Side-chain replacements in a minibinder against a Rubritalea tangerina protein

The target was a phytanoyl-CoA dioxygenase family protein from Rubritalea tangerina: MGWRLELVIEGGFCLVGGGVMEGFKVDGFAVFTKVLEAHEIERLRRECDGLAEREGKVCVRRVAEKSELVMGLAHAEKMRQFLPADYLLVRSILFDKTADSNWPVLWHQDLTIMVRERVALAGYGPWSQKAGAEHVQPPVEVLQQMLTLRVHLDPTPAENGALRVIQGSHRLGKLDPGEVAGHVGRGDEVVCACDAGDVLMMSPLLLHASARSSEVGRRRVLHFEYAHRDALDEALEWA

The starting design was a 74-residue helical minibinder: MLSEEEAKEFFEEQKEYHELDDNLIERMRRIIEAYFKNGGFSDEAEVFIALLDDEDFAILMELLAEFKREMEAR

Modelled complex:
Amino acid sequence: MGWRLELVIEGGFCLVGGGVMEGFKVDGFAVFTKVLEAHEIERLRRECDGLAEREGKVCVRRVAEKSELVMGLAHAEKMRQFLPADYLLVRSILFDKTADSNWPVLWHQDLTIMVRERVALAGYGPWSQKAGAEHVQPPVEVLQQMLTLRVHLDPTPAENGALRVIQGSHRLGKLDPGEVAGHVGRGDEVVCACDAGDVLMMSPLLLHASARSSEVGRRRVLHFEYAHRDALDEALEWA
Amino acid sequence: MLSEEEAKEFFEEQKEYHELDDNLIERMRRIIEAYFKNGGFSDEAEVFIALLDDEDFAILMELLAEFKREMEAR
């Protein structure tokens, strides 16, 4: 049994395997429903609550390194079945958001990666430091060899914090910030409603934004970034 | 609005809490203070926001919410 592919837009693929990756290459995202069972969700909720409480933060960096359960999930067949060959986990974050419904919808791409040490390289920059780790915007070719799996531990329906995406926008490459609004206005916006146990797969280059949250409620998401083993310049190491 | 001193203390605490470098927290501070002063994001702020990844975006949203709560507590 397990999970099912659900594409919010007409013409998506409903089957596992090569068809899923073909649709993903065109659309830049896919929603897989019921990937986790209820007991897995509840166990992960308890684990993530403990981590968030110990860290005292709304996002827990390197979450898979801080939890055998989360590390196990990130490498489990449930996740690896969505990944091309030779993709490695390169970043893991727990987002534990309580949204404020008054904020505007803000669109962006995920343009940075986390590396062990700063190295001056053409096409890599700007650099920043968070929690003792170096972050950098890499060349577009690196981002094109990455994907994100967002594992939802709580519902995010359309009216409460579902991710909004611009279908196919990952194919535009890295956008100049001033171009974002134009592409959003001309693009096909899709609301990626998810239930607990669903997985959203997306390209880091996909334009996305959180919808407004209507109210109180937990929206815990395990955010796993994966990259092809050869994506990163040889002079750099993933953090 | 918080006083200059209160705002400075708030952002220094948040910098340490989120483990951010000086440049990132200062850019967020300017965006957040301008948001509450002007009632929204300027075009320049939206350009900067478009460069944030999901982590930085989540932090910015939390800082907006916390700053609002601090203003309302005062």

The site centred on a pocket lined by the target's F95, H108, D110, R150, H208 and H223. Nearby, the target offered positive charges at R61, R91 and K130, and nonpolar surfaces at W103, P104, L106 and P177. All structures and outcomes here were computed predictions, untested by experiment. Each mutant was made from the working design, meaning the best one so far, and compared with it.

Mutant 1. We begin with Y35W and D53F. The binder's Y35 had rested on target W103, while D53 had formed salt bridges with target R91 and K130, hydrogen-bonded to T112 and touched D110. The model said the pair greatly weakened the interface. It found no reliable placement for the binder. Losing a charge between basic residues was a plausible cause, though the two replacements were not separated.

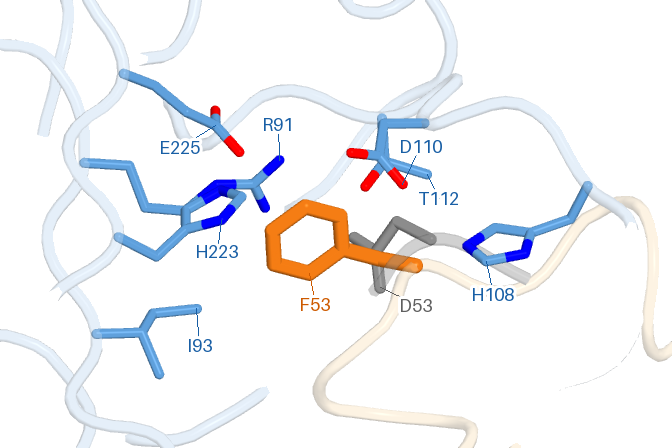
D53F, with the old side chain in gray, the new one in orange, and target residues including R91, D110 and T112 in blue. Throughout, dashed lines are the polar contacts of just the one model drawn; a bond that most other predictions lack is treated as absent in the text.

Mutant 2. D53E alone lengthened the acid that paired with target R91 and K130. Against the working design, its predicted binding was judged far worse. No dependable complex emerged. Since glutamate kept the charge, this loop position probably also required the shorter reach of aspartate.

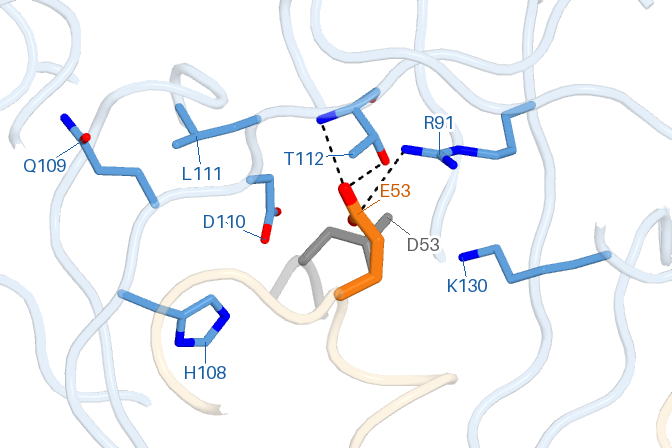
D53E among target R91, D110, T112 and K130.

Mutant 3. A50S added a hydroxyl to an alanine in the binder's third helix, which had sat against target P177. Predicted engagement of the target waned. The serine only grazed target W107, H108, Q109, P177 and V180, suggesting that a plain methyl group suited the proline ring better than a polar one did.

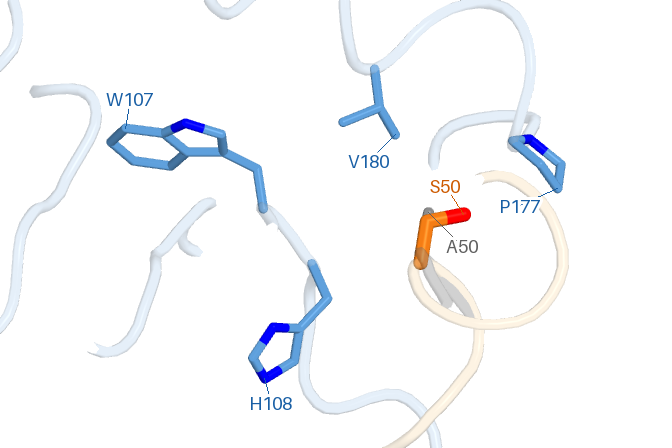
A50S beside target W107, H108, P177 and V180.

Mutant 4. Next came D21I with A50E. The binder's loop residue D21 had hydrogen-bonded to the backbone of target Q129, and A50 had touched target P177. In silico, the pair sharply lowered affinity. The binder's position became uncertain. A long acid may have fitted poorly against the proline, or isoleucine may have disturbed the loop.

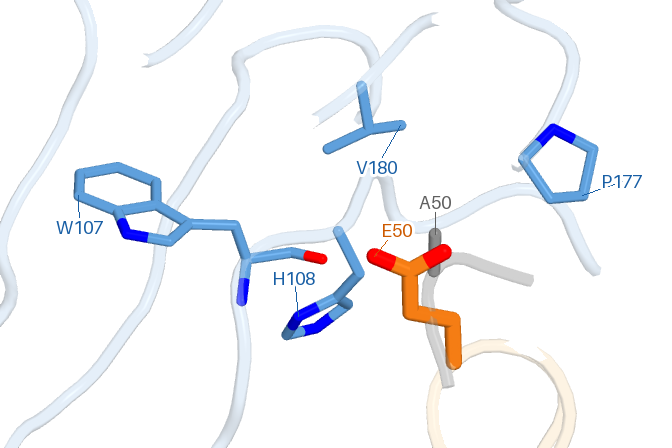
A50E with target W107, H108, P177 and V180.

Mutant 5. L51M and D53Q changed a third-helix leucine lying on target P177 and the aspartate between target R91 and K130. Predicted binding was far worse than that of the working design. There was no trustworthy structure to inspect. Glutamine's inability to form salt bridges offered one explanation, but the methionine may have contributed.

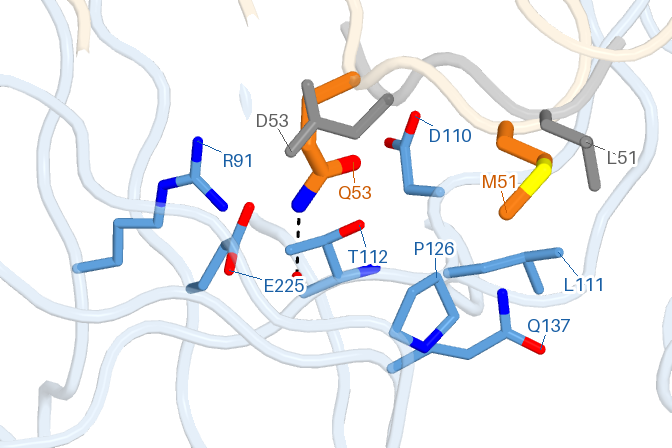
D53Q and L51M, with target residues including R91, D110, T112 and Q137.

Mutant 6. D54E took us to the start of the binder's fourth helix. D54 had reached into the target pocket, touching F95 and H223, hydrogen-bonding to H108 and H208, and pairing with R150, while lying close to the like charge of D110. According to the model, the replacement severely weakened the interface. No convincing arrangement remained, perhaps because the pocket had no room for an extra methylene group.

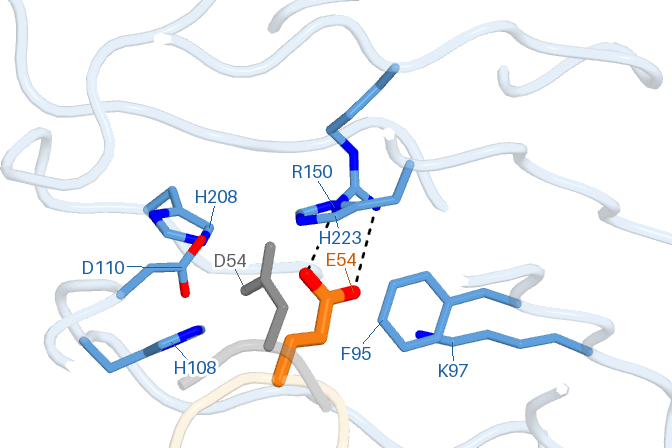
D54E among target F95, H108, D110, R150 and H208.

Mutant 7. D53R reversed the charge facing target R91 and K130, and E62V replaced a fourth-helix glutamate that had leaned on target V58. The mutant's modelled binding was judged much poorer than the working design's. The binder could not be placed with confidence. Repulsion between positive charges seemed likely, while the valine's share stayed unknown.

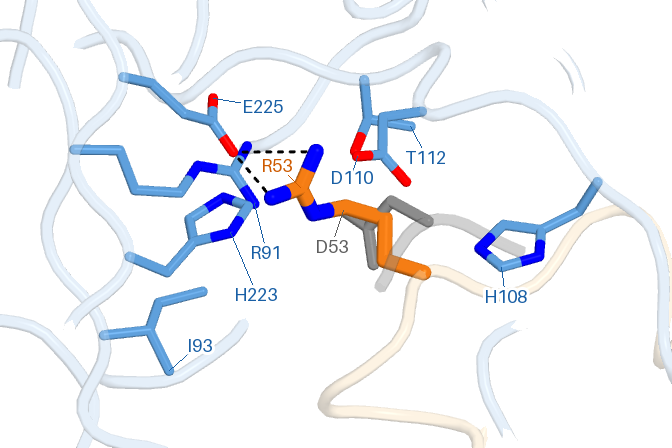
D53R near target R91, I93, D110 and T112.

Mutant 8. L52N and D54N introduced neighbouring amides. The binder's L52 had only brushed target H108, Q109 and D110, whereas D54 had occupied the pocket and paired with target R150. Computed engagement fell steeply. No reliable contacts could be read. The amide at 54 may have mismatched the pocket's hydrogen bonds, or the loop may have needed its leucine to hold its shape.

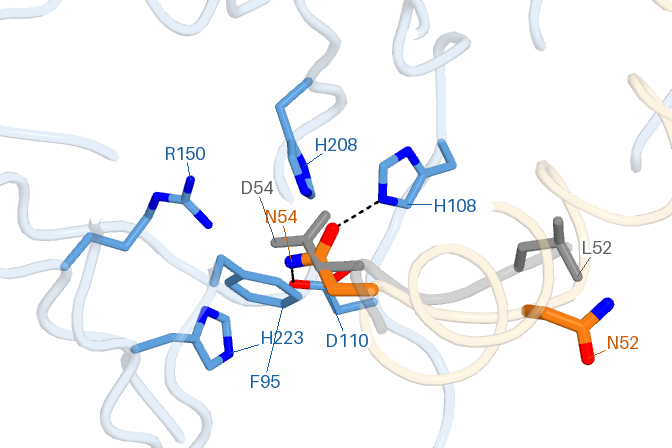
D54N and L52N with target H108, D110, R150 and H208.

Mutant 9. F41W enlarged a binder loop residue whose ring had covered target P104 and L106. In silico, affinity stayed about the same. Tryptophan met those same residues, so its extra surface apparently found nothing useful to do. The working design kept F41.

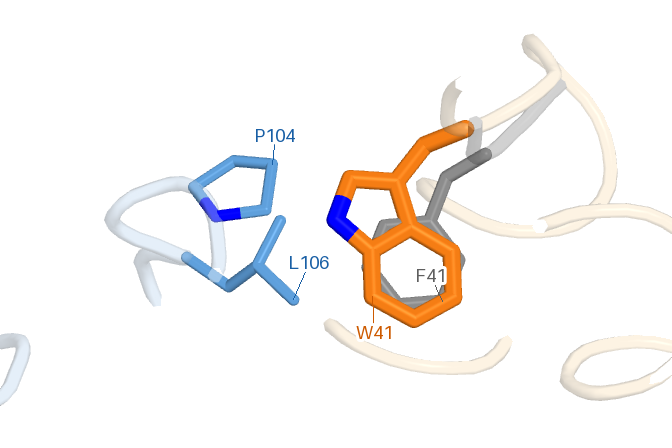
F41W beside target P104 and L106.

Mutant 10. D53G and D54R replaced both adjacent acids, the first paired with target R91 and K130 and the second with target R150. Expected binding was far below that of the working design. The model settled on no credible complex. Glycine offered no side chain for salt bridges, and arginine probably crowded the pocket; either could have been enough.

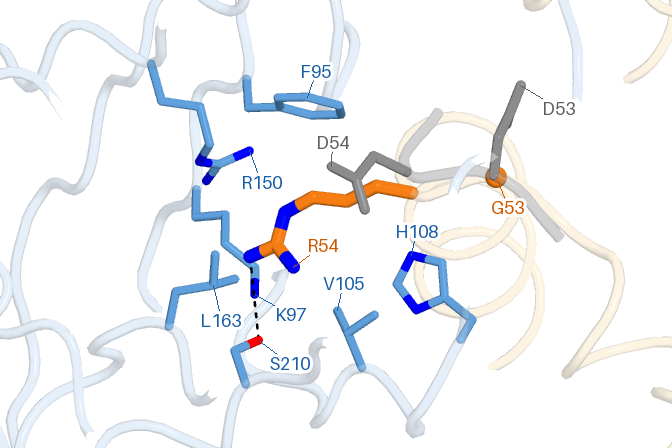
D54R and D53G, with target residues including F95, K97, H108 and R150.

Mutant 11. F57I put a branched aliphatic side chain in the fourth helix, where a ring had lain against target L106 and H108. The model said this strengthened the interface. Isoleucine kept both partners, while the binder's E55 settled against target K130 and lost its salt bridge to R91. The smaller residue may have let the helix seat more comfortably, though the contacts alone did not explain the gain. F57I entered the working design.

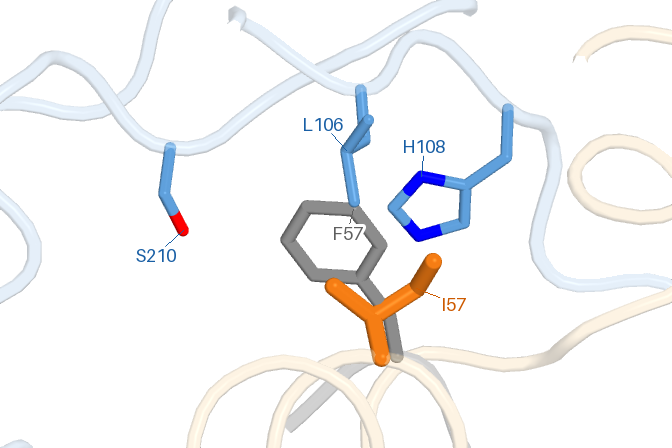
F57I next to target L106, H108 and S210.

Mutant 12. D54K placed a long, positive side chain where aspartate had bonded to target H108, R150 and H208. Set against the new working design, its predicted binding was judged far worse. The binder had no well-defined position. Any attraction to target D110 was presumably outweighed by lysine's length and the nearby charge of R150.

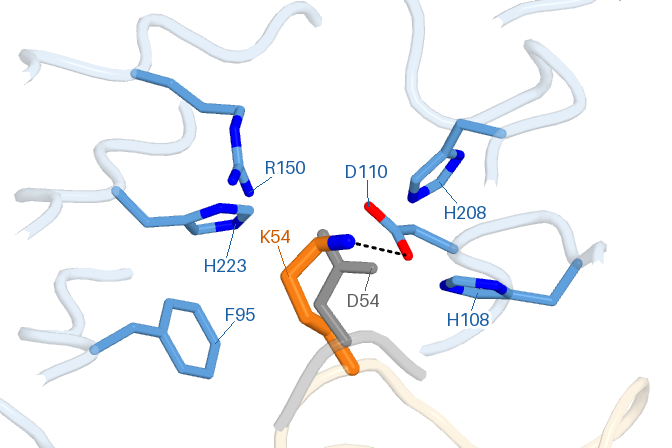
D54K among target H108, D110, R150 and H223.

Mutant 13. F41Y added a hydroxyl to the ring on target P104 and L106. Modelled engagement declined. Tyrosine kept both contacts and hydrogen-bonded to the P104 backbone, and binder E55 regained target R91. Among other shifts, however, binder E19 lost its salt bridge to target R61, and binder I57 left target L106. Since tryptophan had been tolerated, accommodating the hydroxyl seemed a likelier problem than bulk.

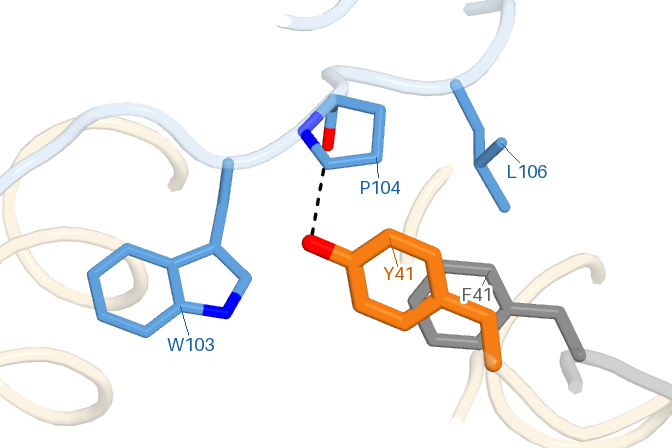
F41Y with target W103, P104 and L106.

Mutant 14. L20M and L24E changed two binder leucines, in a loop and the second helix, that had both pressed against target K130. The calculation pointed to lower affinity. M20 merely skimmed target Q129, and E24 touched target S128 and K130 without forming a salt bridge. Binder E55 also lost its hold on K130. The leucines may have helped position that lysine by cradling its hydrocarbon stem.

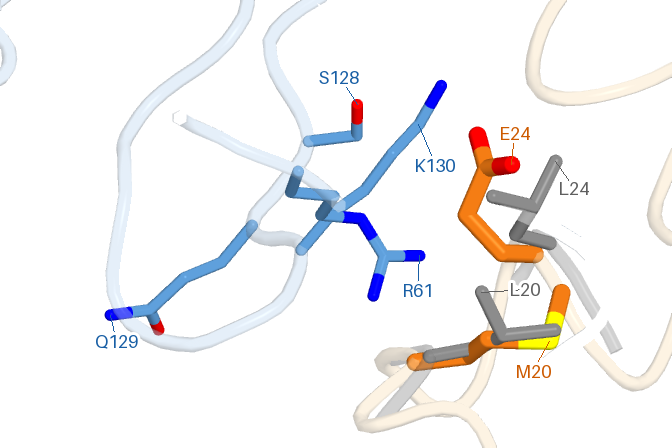
L24E and L20M near target R61, S128, Q129 and K130.

Mutant 15. E55D shortened a fourth-helix acid that had lain along target R61 and K130 and formed salt bridges with both. Predicted binding was worse than the working design's. Aspartate kept those bridges and touched target I93, but no longer nestled against the basic side chains. Binder E19 also lost its bridges to target K57 and R61. The shorter reach may have pulled neighbouring contacts out of alignment.

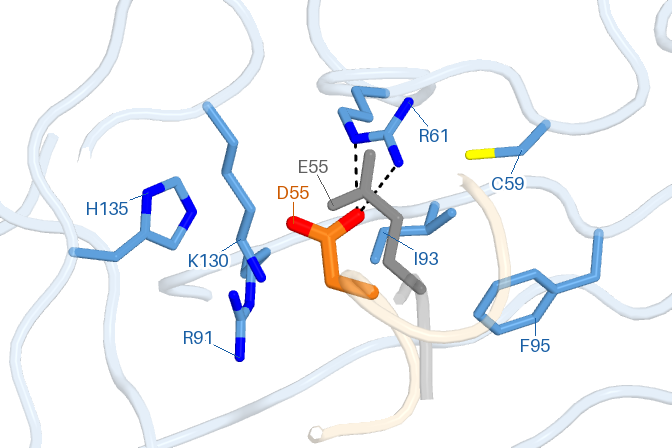
D55 and the E55 it replaced, among target R61, R91, I93 and K130.

Mutant 16. L20E and L64M replaced the loop leucine on target K130 and a fourth-helix leucine on target W103. The model reported a much weaker interface. The binder shifted, and although M64 still met W103, E20 found no lasting partner. Binder L24 left target K130, and binder E19 lost its salt bridges. These losses pointed toward position 20, although neither replacement was tried alone.

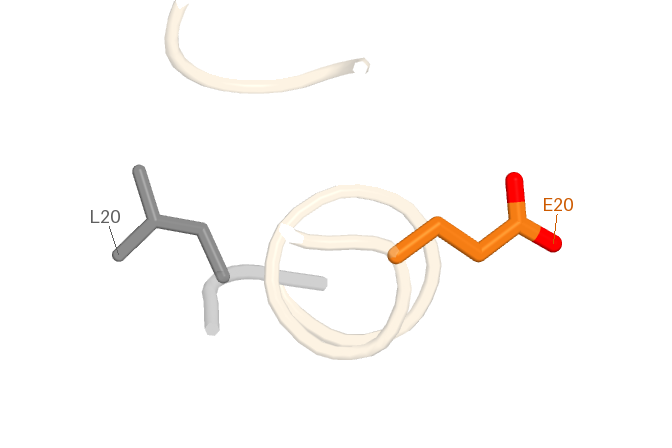
L20E, with the earlier binder overlaid on the mutant's pose and no target residue near enough to draw.

Mutant 17. D54S put a small, neutral residue in place of the acid beside target D110 and R150, and M61E put an acid in place of a fourth-helix methionine on target W103. Predicted binding was judged better than the working design's. S54 touched target F95 and hydrogen-bonded to H108, D110, R150 and H208. E61 kept target W103, added L106 and formed a salt bridge with K97. Relief of repulsion from D110, the new bridge, or both could have explained the gain. Both replacements were carried forward.

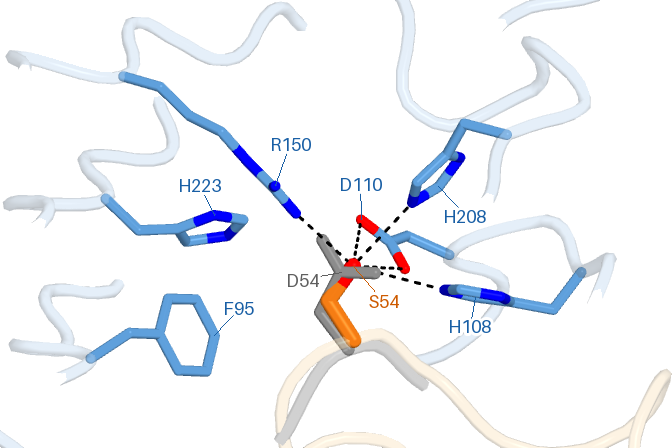
D54S among target F95, H108, D110, R150 and H208.

Mutant 18. F36V shrank a second-helix residue on target W103, and L51Y enlarged the leucine on target P177. Engagement of the target was predicted to weaken. Y51 still met P177, but V36 made no consistent contact, and binder E61 slipped off target L106. Losing the aromatic contact with W103 was a reasonable explanation, though tyrosine could also have played a part. Neither replacement was kept.

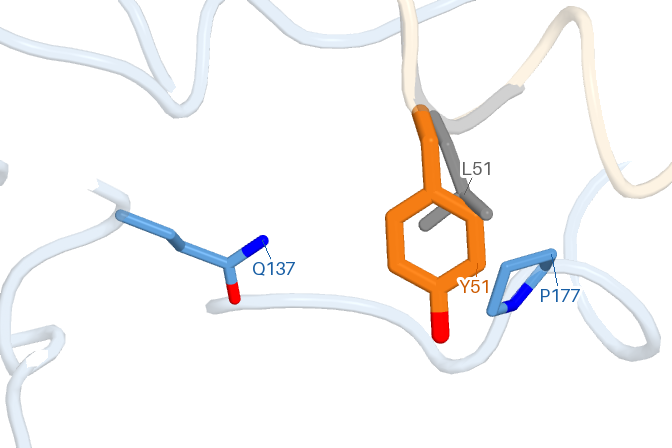
L51Y beside target Q137 and P177.

The best design overall therefore carried D54S, F57I and M61E, and its predicted binding was far better than at the start. Its sequence was: MLSEEEAKEFFEEQKEYHELDDNLIERMRRIIEAYFKNGGFSDEAEVFIALLDSEDIAILEELLAEFKREMEAR

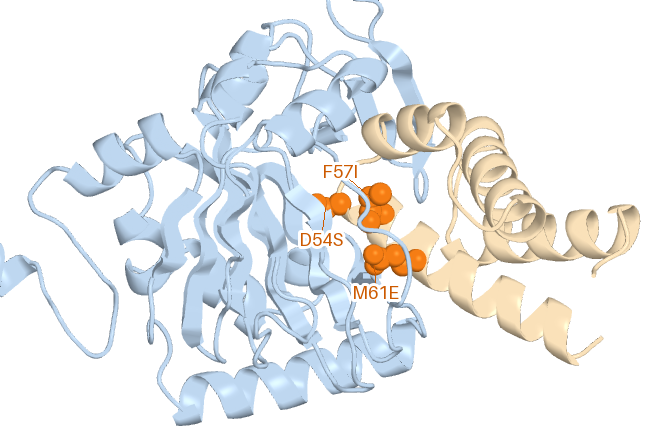
The whole final complex, with the target in pale blue, the binder in pale orange and the side chains changed from the start as orange spheres.

So what did this target want from a binder? At the centre, the predictions favored aspartate at binder position 53, between target R91 and K130, and glutamate at 55, long enough to lie along target R61 and K130. They favored a small hydrogen-bonding residue at 54, with serine doing best in company with a glutamate at 61 that reached target K97. At binder position 57, they preferred isoleucine to phenylalanine against target L106 and H108.

Around that centre, the favored design kept nonpolar contacts: binder L20 and L24 on target K130, binder A50 and L51 on target P177, and binder Y35, F36 and L64 on target W103. Most of these were changed only in pairs, so their individual importance remained uncertain. Binder position 41 accepted phenylalanine or tryptophan. The predictions argued against replacing D53, even with glutamate, against long side chains of either charge at 54, against shortening E55, and against adding a hydroxyl at 41 or 50.